The target is a histidine phosphatase family protein from Vibrionaceae.

Target sequence: MDIVFVRHGVPDFTLADERQMTQLEKDYAPLCQEHLPELQEKLNHPVFNDAEIIISSPYTRTLQTAEILNRHRGLPLFVEHDLREWRADKEGGYITLNERDRRWHEYRELLKVGISMTDPRYEHVDELKTRVELVLERYRQYRKVVVVSHFNVFEALQGFQEVGLSCGEFRYIRF

Starting binder sequence: NDDDDDSDEDFKAYVKYIKKNIRILGRIHKNNPEIVIKFLKIKLKFTRSKRRKKFLRKQIKKFEKKAKKMQ

In silico complex, binder last:
């Protein structure tokens, strides 16, 4: 199955940060309005023209990205809970930005050296990879799909990325 | 604001968790001490607790000694 993997557009976390929202509440943060025209231009790419479906993470930022991508294409859109981002806190509570960054850097260093066992408070790479692959297995009847999801989902599928996948960028991958 | 921060209960749970990970890594990697050392050094880098750091350093020394014997 061929996948065009799309990382969501630039999110606006201003309100979430001002109100010290929980990790779960950040899932509702919208795309930054200032960057929408640039995102629309990027997603008007011929790579998407022969895709059969769109599969999206349930977060506001990924669904908005999927809507923009699909606005003039009319593809079937499926929403899959298990395409959601890496969980910096499994209980979904409030953590400081410093603590979130500390957990994320530890997670990525362990991923880079092929170690999946980590602190039990944040999601392990094999937990993330497994839930994502189980979703993708249910769609193997399609030859080419668009997946709208997150950076750590991409990195779990493809391995450590020295140069990251920026918001609104896409990569062609084989599953 | 005391940096000796772990309760005895929390520290015992941490030790149990680290030892469990060491056993799993040993099983997966045929008891290769180098992978255990990498794991422990990464945990040490991101740990703030003095009590946990002391434990991790002892484990690192143990496995570095084991790795030297296997050369």
């Amino acid at each position: 199955m061929d996948i065009v993997f799309v990382r969501h557009g630039v999110p606006d976390f201003t309100l979430a940060d001002e109100r010290q929202m929980t990790q779960l509440e950040k899932d509702y943060a919208p795309l930054c309005q200032e960057h929408l025209p640039e995102l629309q231009e990027k997603l008007n790419h011929p790579v998407f023209n022969d895709a059969e479906i769109i599969i999206s993470s349930p977060y506001t930022r990924t669904l908005q990205t999927a809507e923009i991508l699909n606005r003039h294409r009319g593809l079937p859109l499926f929403v899959e809970h298990d395409l959601r981002e890496w969980r910096a806190d499994k209980e979904g509570g409030y953590i400081t930005l410093n603590e979130r960054d500390r957990r994320w850097h530890e997670y990525r260093e362990l991923l880079k050296v092929g170690i999946s066992m980590t602190d039990p408070r944040y999601e392990h790479v094999d937990e993330l990879k497994t839930r994502v692959e189980l979703v993708l297995e249910r769609y193997r009847q399609y030859r080419k799909v668009v997946v709208v999801s997150h950076f750590n989902v991409f990195e779990a599928l493809q391995g450590f990325q020295e140069v990251g996948l920026s918001c609104g960028e896409f990569r062609y991958i084989r599953f | 604001n005391d940096d000796d921060d772990d309760s005895d209960e929390d520290f015992k749970a941490y030790v149990k968790y680290i030892k469990k990970n060491i056993r799993i890594l040993g099983r997966i990697h045929k008891n290769n001490p180098e992978i255990v050392i990498k794991f422990l050094k990464i945990k040490l880098k991101f740990t703030r607790s003095k009590r946990r750091k002391k434990f991790l350093r002892k484990q690192i020394k143990k496995f570095e000694k084991k790795a030297k014997k296997m050369q």

Every structure and every effect on binding described here is computed, a call made from a model of the interface, and none is measured.

The first mutant combines Lys43Tyr and Phe46Tyr in the binder's second helix, and the model predicts greatly impaired binding. In the starting design, Lys43 forms a salt bridge with the target's Glu106, while Phe46 lies against Arg102, His105, Glu106 and Glu109 on a target helix. The mutant cannot be placed reliably, so its contacts are unknown. Tyrosine at 43 gives up a positive charge and tyrosine at 46 adds a hydroxyl, but this pair cannot tell us which matters. The starting sequence remains the working design.

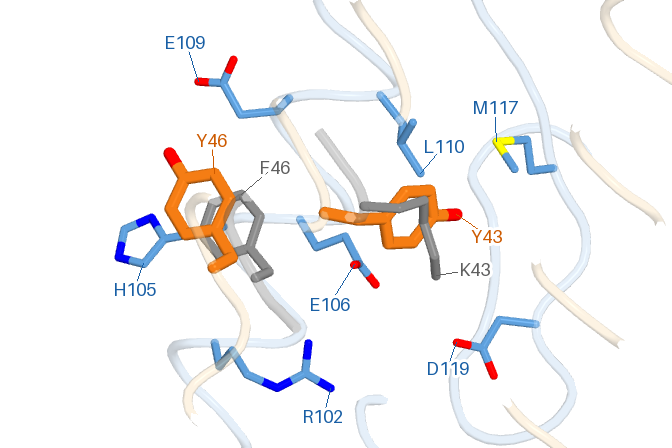
Lys43Tyr and Phe46Tyr near the target's Arg102, His105, Glu106 and Glu109, with old side chains gray, new ones orange and target residues blue. Dashes in these pictures mark polar contacts in a single prediction; some don't hold up in repeat predictions, and the text doesn't count them.

The predicted affinity of Asn21Asp, in the first helix, comes out behind the working design. Both side chains touch the target's Met117, but the binder's Tyr17 now loses its hold on Thr118 and Asp119, and its Arg52 comes near the like-charged target Arg121. Trading an amide for a negative charge may unsettle the fit along this target loop.

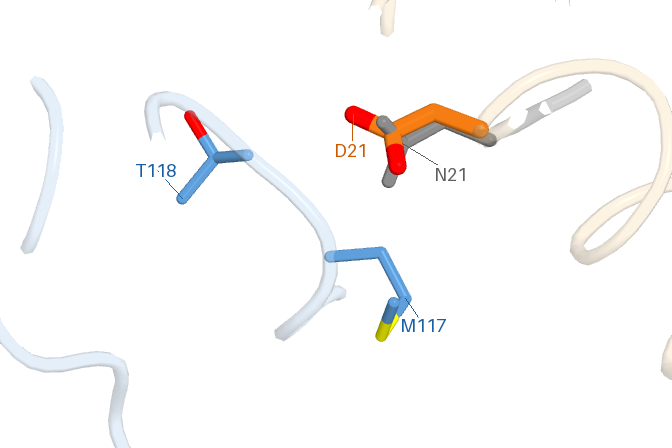
Asn21Asp with the target's Met117 and Thr118.

What Phe46Met produces in the model is much weaker binding. The contacts Phe46 makes along the target helix give way to an uncertain placement of the binder. Methionine is hydrophobic but flexible, and it probably cannot replace a flat ring resting across several long side chains.

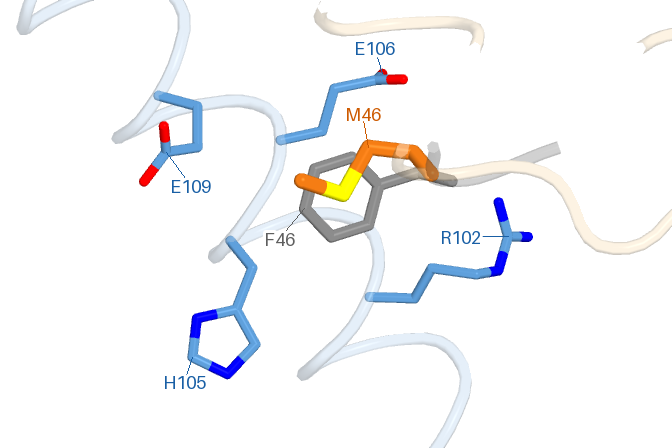
Phe46Met with the target's Arg102, His105, Glu106 and Glu109.

Relative to the working design, Leu25Ser with Phe39Gln is predicted to bind worse. The binder's Leu25 and Phe39 both lean on the target's Ile115. Ser25 keeps no lasting contact, while Gln39 reaches Ile115 and Met117. Elsewhere, the binder's Asn21 gains a hydrogen bond, but its Ile24 and Lys45 lose packing. Polar side chains plausibly cover this greasy patch less well, though neither swap can be blamed individually.

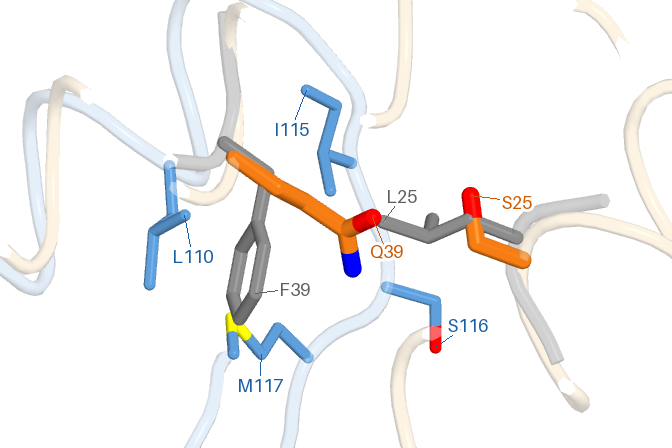
Leu25Ser and Phe39Gln with the target's Leu110, Ile115, Ser116 and Met117.

For Thr47Ser, the model reports essentially unaltered binding. Neither side chain at this binder loop position holds on to the target. The hydrogen bond from the binder's Tyr17 to the backbone of the target's Thr118 disappears with little apparent cost, a reminder that a single contact can be a poor guide. Thr47 stays.

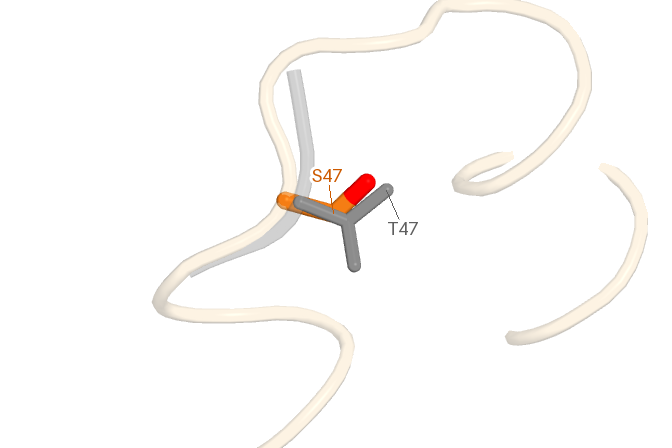
Thr47Ser, with no target residue close enough to be drawn.

The computed affinity of Phe46Leu falls far behind. As with methionine, the model finds no dependable arrangement of the complex. Leucine keeps the hydrophobic character but lacks the broad face that Phe46 lays against the target helix, which suggests that the ring itself matters.

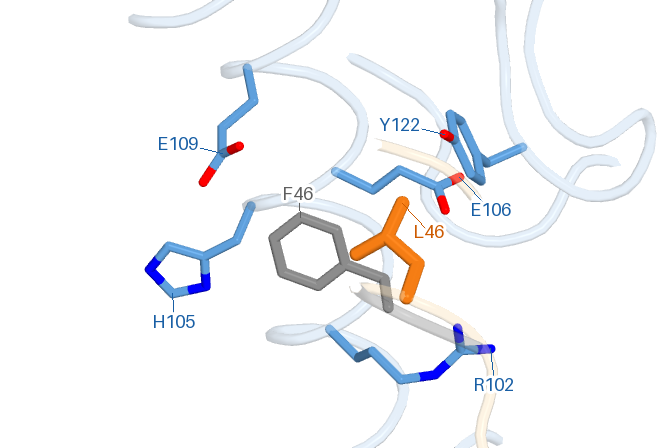
Phe46Leu, laid onto the working design's pose, with the target's Arg102, His105, Glu106, Glu109 and Tyr122.

Ile35Phe and Ile42Met together produce much weaker predicted binding. Both sit in the second helix, where Ile35 touches the target's Ile115 and Ile42 rests against Glu109 and Leu110. The mutant has no trustworthy placement, so the contacts cannot say whether the bulkier ring, the more flexible methionine or the combination is responsible.

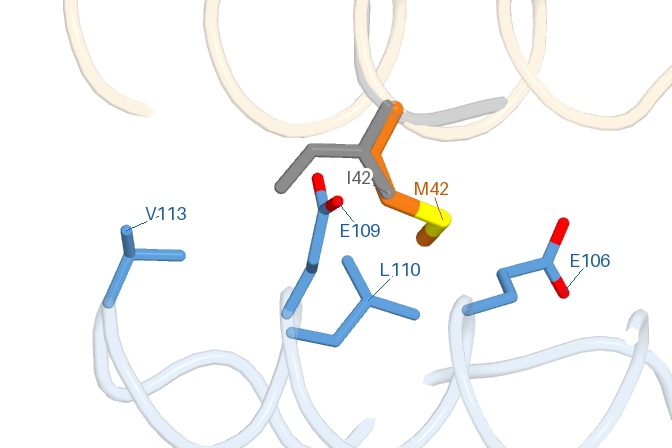
Ile42Met, laid onto the working design's pose, with the target's Glu106, Glu109, Leu110 and Val113.

Compared with the working design, Ile28Lys is expected to bind better. Ile28, in the first helix, has no regular partner on the target, whereas the long, positive lysine forms a salt bridge with Asp126. The binder's Asn21 also gains hydrogen bonds to the target's Thr118, including its backbone, although Ile24 slips off Met117. The added polar contacts are a likely source of the gain. Lys28 joins the working design.

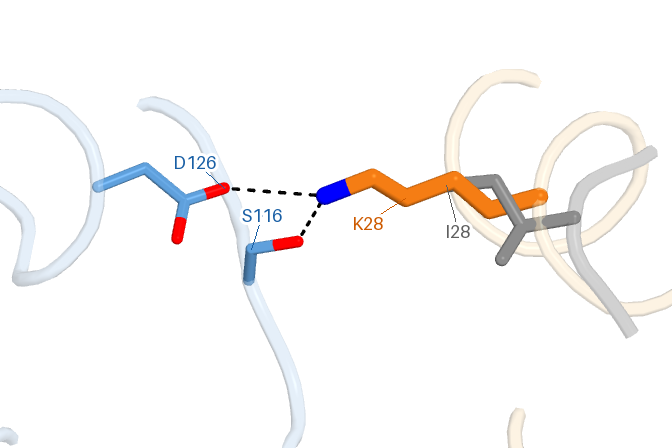
Ile28Lys with the target's Ser116 and Asp126.

The model's verdict on Phe39Tyr is greatly improved binding. Phe39 by now touches the target's Ile115 and Met117, and tyrosine keeps both while extending to Leu110. The binder's Ile24 and Leu25 also settle against Met117. No hydrogen bond appears for the new hydroxyl, so fuller coverage of the hydrophobic patch is the likelier explanation. The gain comes despite the loss of the Lys28 salt bridge and one of Asn21's bonds to Thr118. Tyr39 is carried forward.

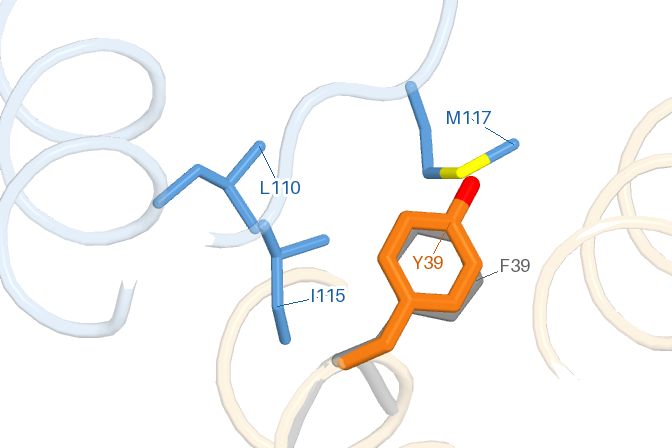
Phe39Tyr with the target's Leu110, Ile115 and Met117.

With Ile24Glu and Ile35Trp, predicted affinity comes out ahead of the working design. Each position keeps its target partner, Met117 for Glu24 and Ile115 for Trp35, and the binder's Asn21 recovers its lost bond to Thr118. Tryptophan may bury more of Ile115, and glutamate can touch Met117 with its carbon stem while leaving its charge in water. Credit cannot be divided between them, and both are kept. Since a large ring is accepted at 35, Ile42Met becomes the stronger suspect in the earlier pair.

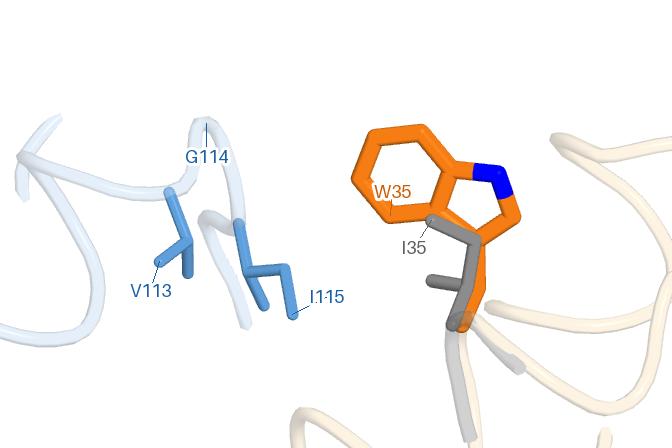
Ile35Trp with the target's Val113, Gly114 and Ile115.

What Lys38Tyr yields is weaker modelled binding. Lys38, in the second helix, lies along the target's Val113 and Ile115, whereas tyrosine only grazes Ile115, and the binder's Asn21 again loses a bond to Thr118. Lysine's flexible carbon chain seems to follow this surface better than a rigid ring does.

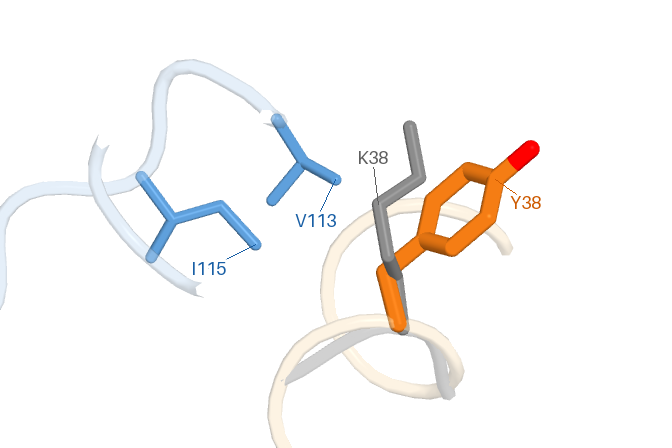
Lys38Tyr with the target's Val113 and Ile115.

Relative to the working design, Arg48Ser is predicted to bind about the same. Arg48, in a binder loop, touches the target's Arg102 and so brings two positive charges together. Serine removes both the contact and the repulsion, which may cancel or may simply be minor. The working design keeps Arg48.

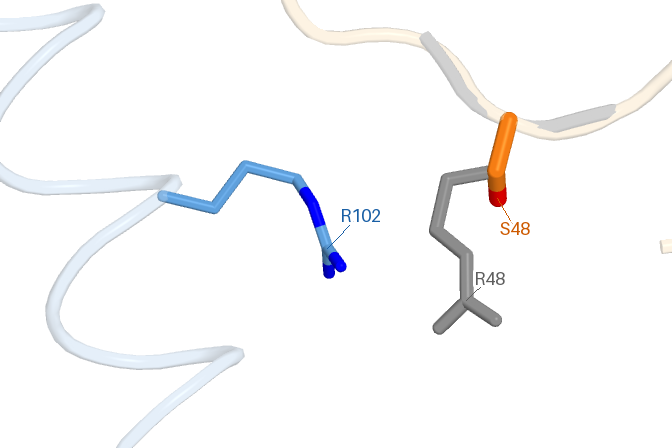
Arg48Ser with the target's Arg102.

For Ile42Met alone, the model predicts severely impaired binding. Ile42 fits against the target's Glu109 and Leu110, and with methionine there the complex has no reliable placement. This swap is therefore enough on its own to cause a large predicted loss. The compact, branched shape of isoleucine probably suits the spot in a way that a longer, unbranched chain does not.

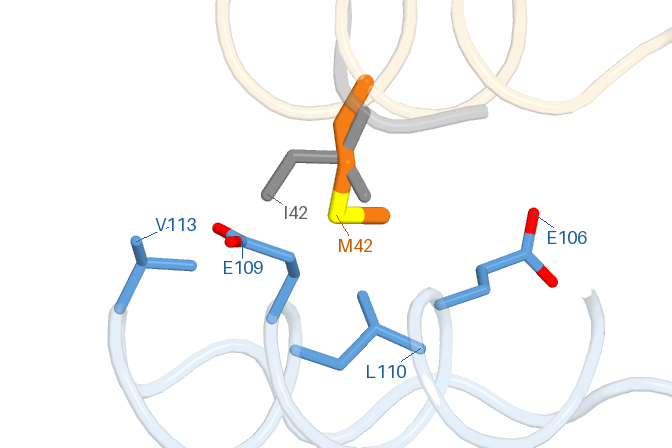
Ile42Met with the target's Glu106, Glu109, Leu110 and Val113.

The predicted affinity of Lys19Arg comes out even. Neither residue at this first-helix position makes sustained contact with the target, and the positive charge is preserved, so little at the interface has reason to change. Lys19 stays.

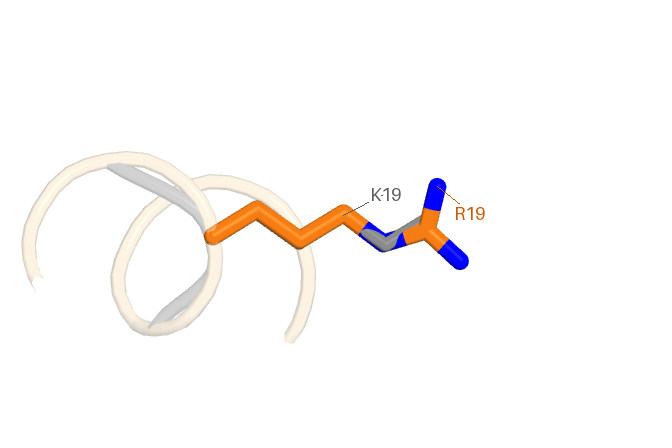
Lys19Arg, with no target residue near enough to appear.

Phe46Tyr by itself leaves computed binding about where it was. Tyrosine keeps the ring's contacts with the target's Arg102, His105, Glu106 and Glu109, and adds a hydrogen bond to Glu109 without evident benefit. Set beside methionine and leucine, this supports a need for an aromatic ring. It also points toward Lys43Tyr as the trouble in the first mutant, though the rest of the binder has changed since all those comparisons. Phe46 is retained.

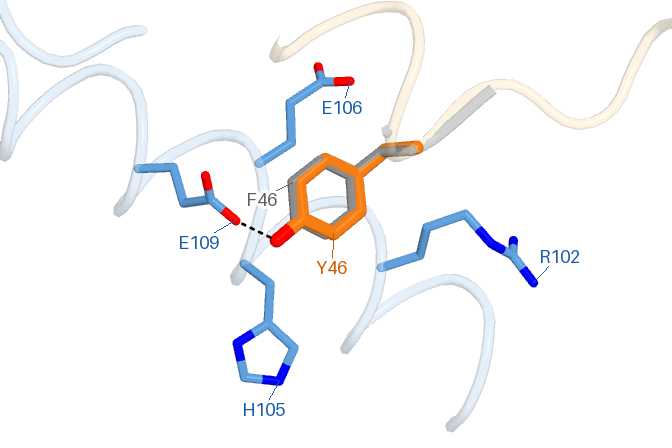
Phe46Tyr with the target's Arg102, His105, Glu106 and Glu109.

Against the working design, Leu25Phe with Ile42Met is expected to bind far worse. The binder's Leu25 rests on the target's Met117 and its Ile42 on Glu109 and Leu110, but the mutant cannot be positioned with any certainty. Ile42Met alone behaves this way, so we learn only that phenylalanine at 25 does not rescue it.

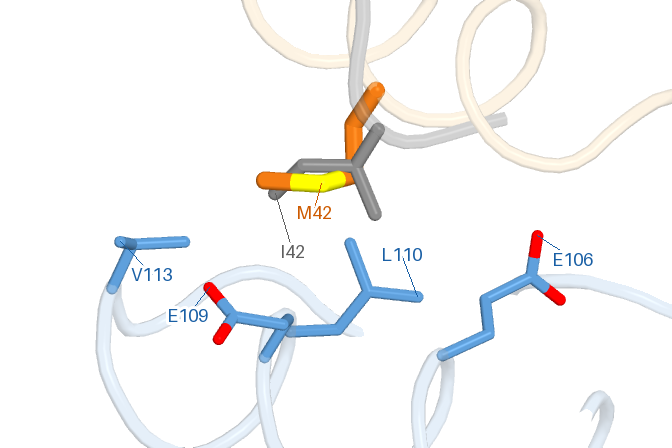
Ile42Met, from the mutant that also carries Leu25Phe, with the target's Glu106, Glu109, Leu110 and Val113.

The model's call for Asn21His is impaired binding. Asn21 touches the target's Met117 and hydrogen bonds to Thr118, including its backbone. Histidine still touches Met117 and bonds to Thr118, but loses the backbone bond. Taken with the aspartate mutant, this suggests that a small, neutral amide best matches this stretch of target loop.

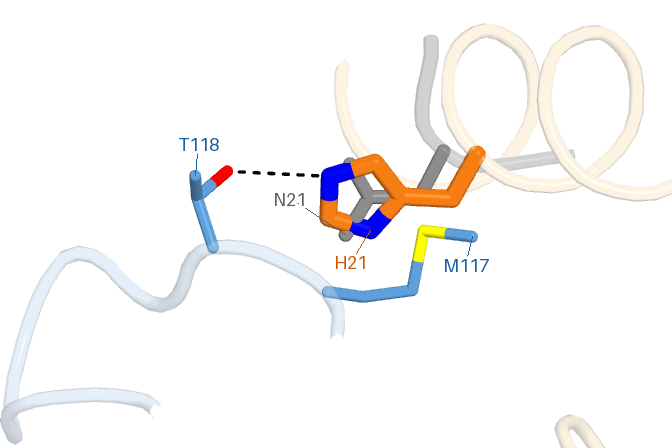
Asn21His with the target's Met117 and Thr118.

The predicted affinity of Tyr39Met comes out far behind. Methionine still meets the target's Ile115 and Met117 but no longer reaches Leu110. The binder's Glu24 and Leu25 come away from Met117 and Asn21 loses a bond to Thr118, while new contacts from Leu25 to Ile115 and from Lys43 to Met117 apparently fail to compensate. The tyrosine ring seems both to span the patch and to help seat the first helix. Tyr39 stays.

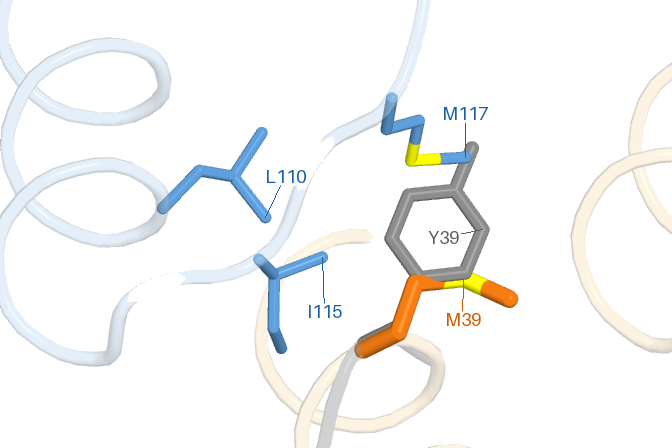
Tyr39Met with the target's Leu110, Ile115 and Met117.

The best design overall carries Ile24Glu, Ile28Lys, Ile35Trp and Phe39Tyr. Its interface is modelled with confidence, and it is predicted to bind far better than the starting design.

Final binder sequence: NDDDDDSDEDFKAYVKYIKKNIRELGRKHKNNPEWVIKYLKIKLKFTRSKRRKKFLRKQIKKFEKKAKKMQ

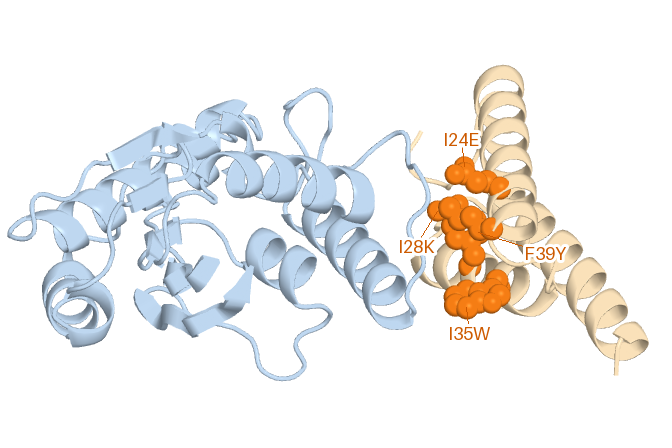
The whole final complex, with the target pale blue, the binder pale orange and the side chains that differ from the start as orange spheres.

The predictions favor a binder that covers the target's hydrophobic Leu110, Ile115 and Met117. Tyrosine at binder position 39 spans that patch, supported by Leu25, the carbon chain of Lys38, and the jointly introduced Glu24 and Trp35. Along the target helix from Arg102 to Leu110, they favor branched isoleucine at 42 and an aromatic ring, phenylalanine or tyrosine, at 46. Lys43 and Lys45 supply positive charges opposite the target's Glu106 and Glu109, and Lys43 also pairs with Asp119, although neither lysine is tested alone.

On the target loop, the favored arrangement has the binder's Asn21 bonding to Thr118 and its unvaried Tyr17 lying along Thr118, Asp119 and Pro120. Lysine is preferred to isoleucine at 28, where it ends up bonded to the backbone of the target's Ser116 instead of paired with Asp126. The swaps tried at binder positions 19, 47 and 48 make little predicted difference. The model argues against methionine at 39, 42 or 46, leucine at 46, tyrosine at 38, aspartate or histidine at 21, and making 25 and 39 polar together.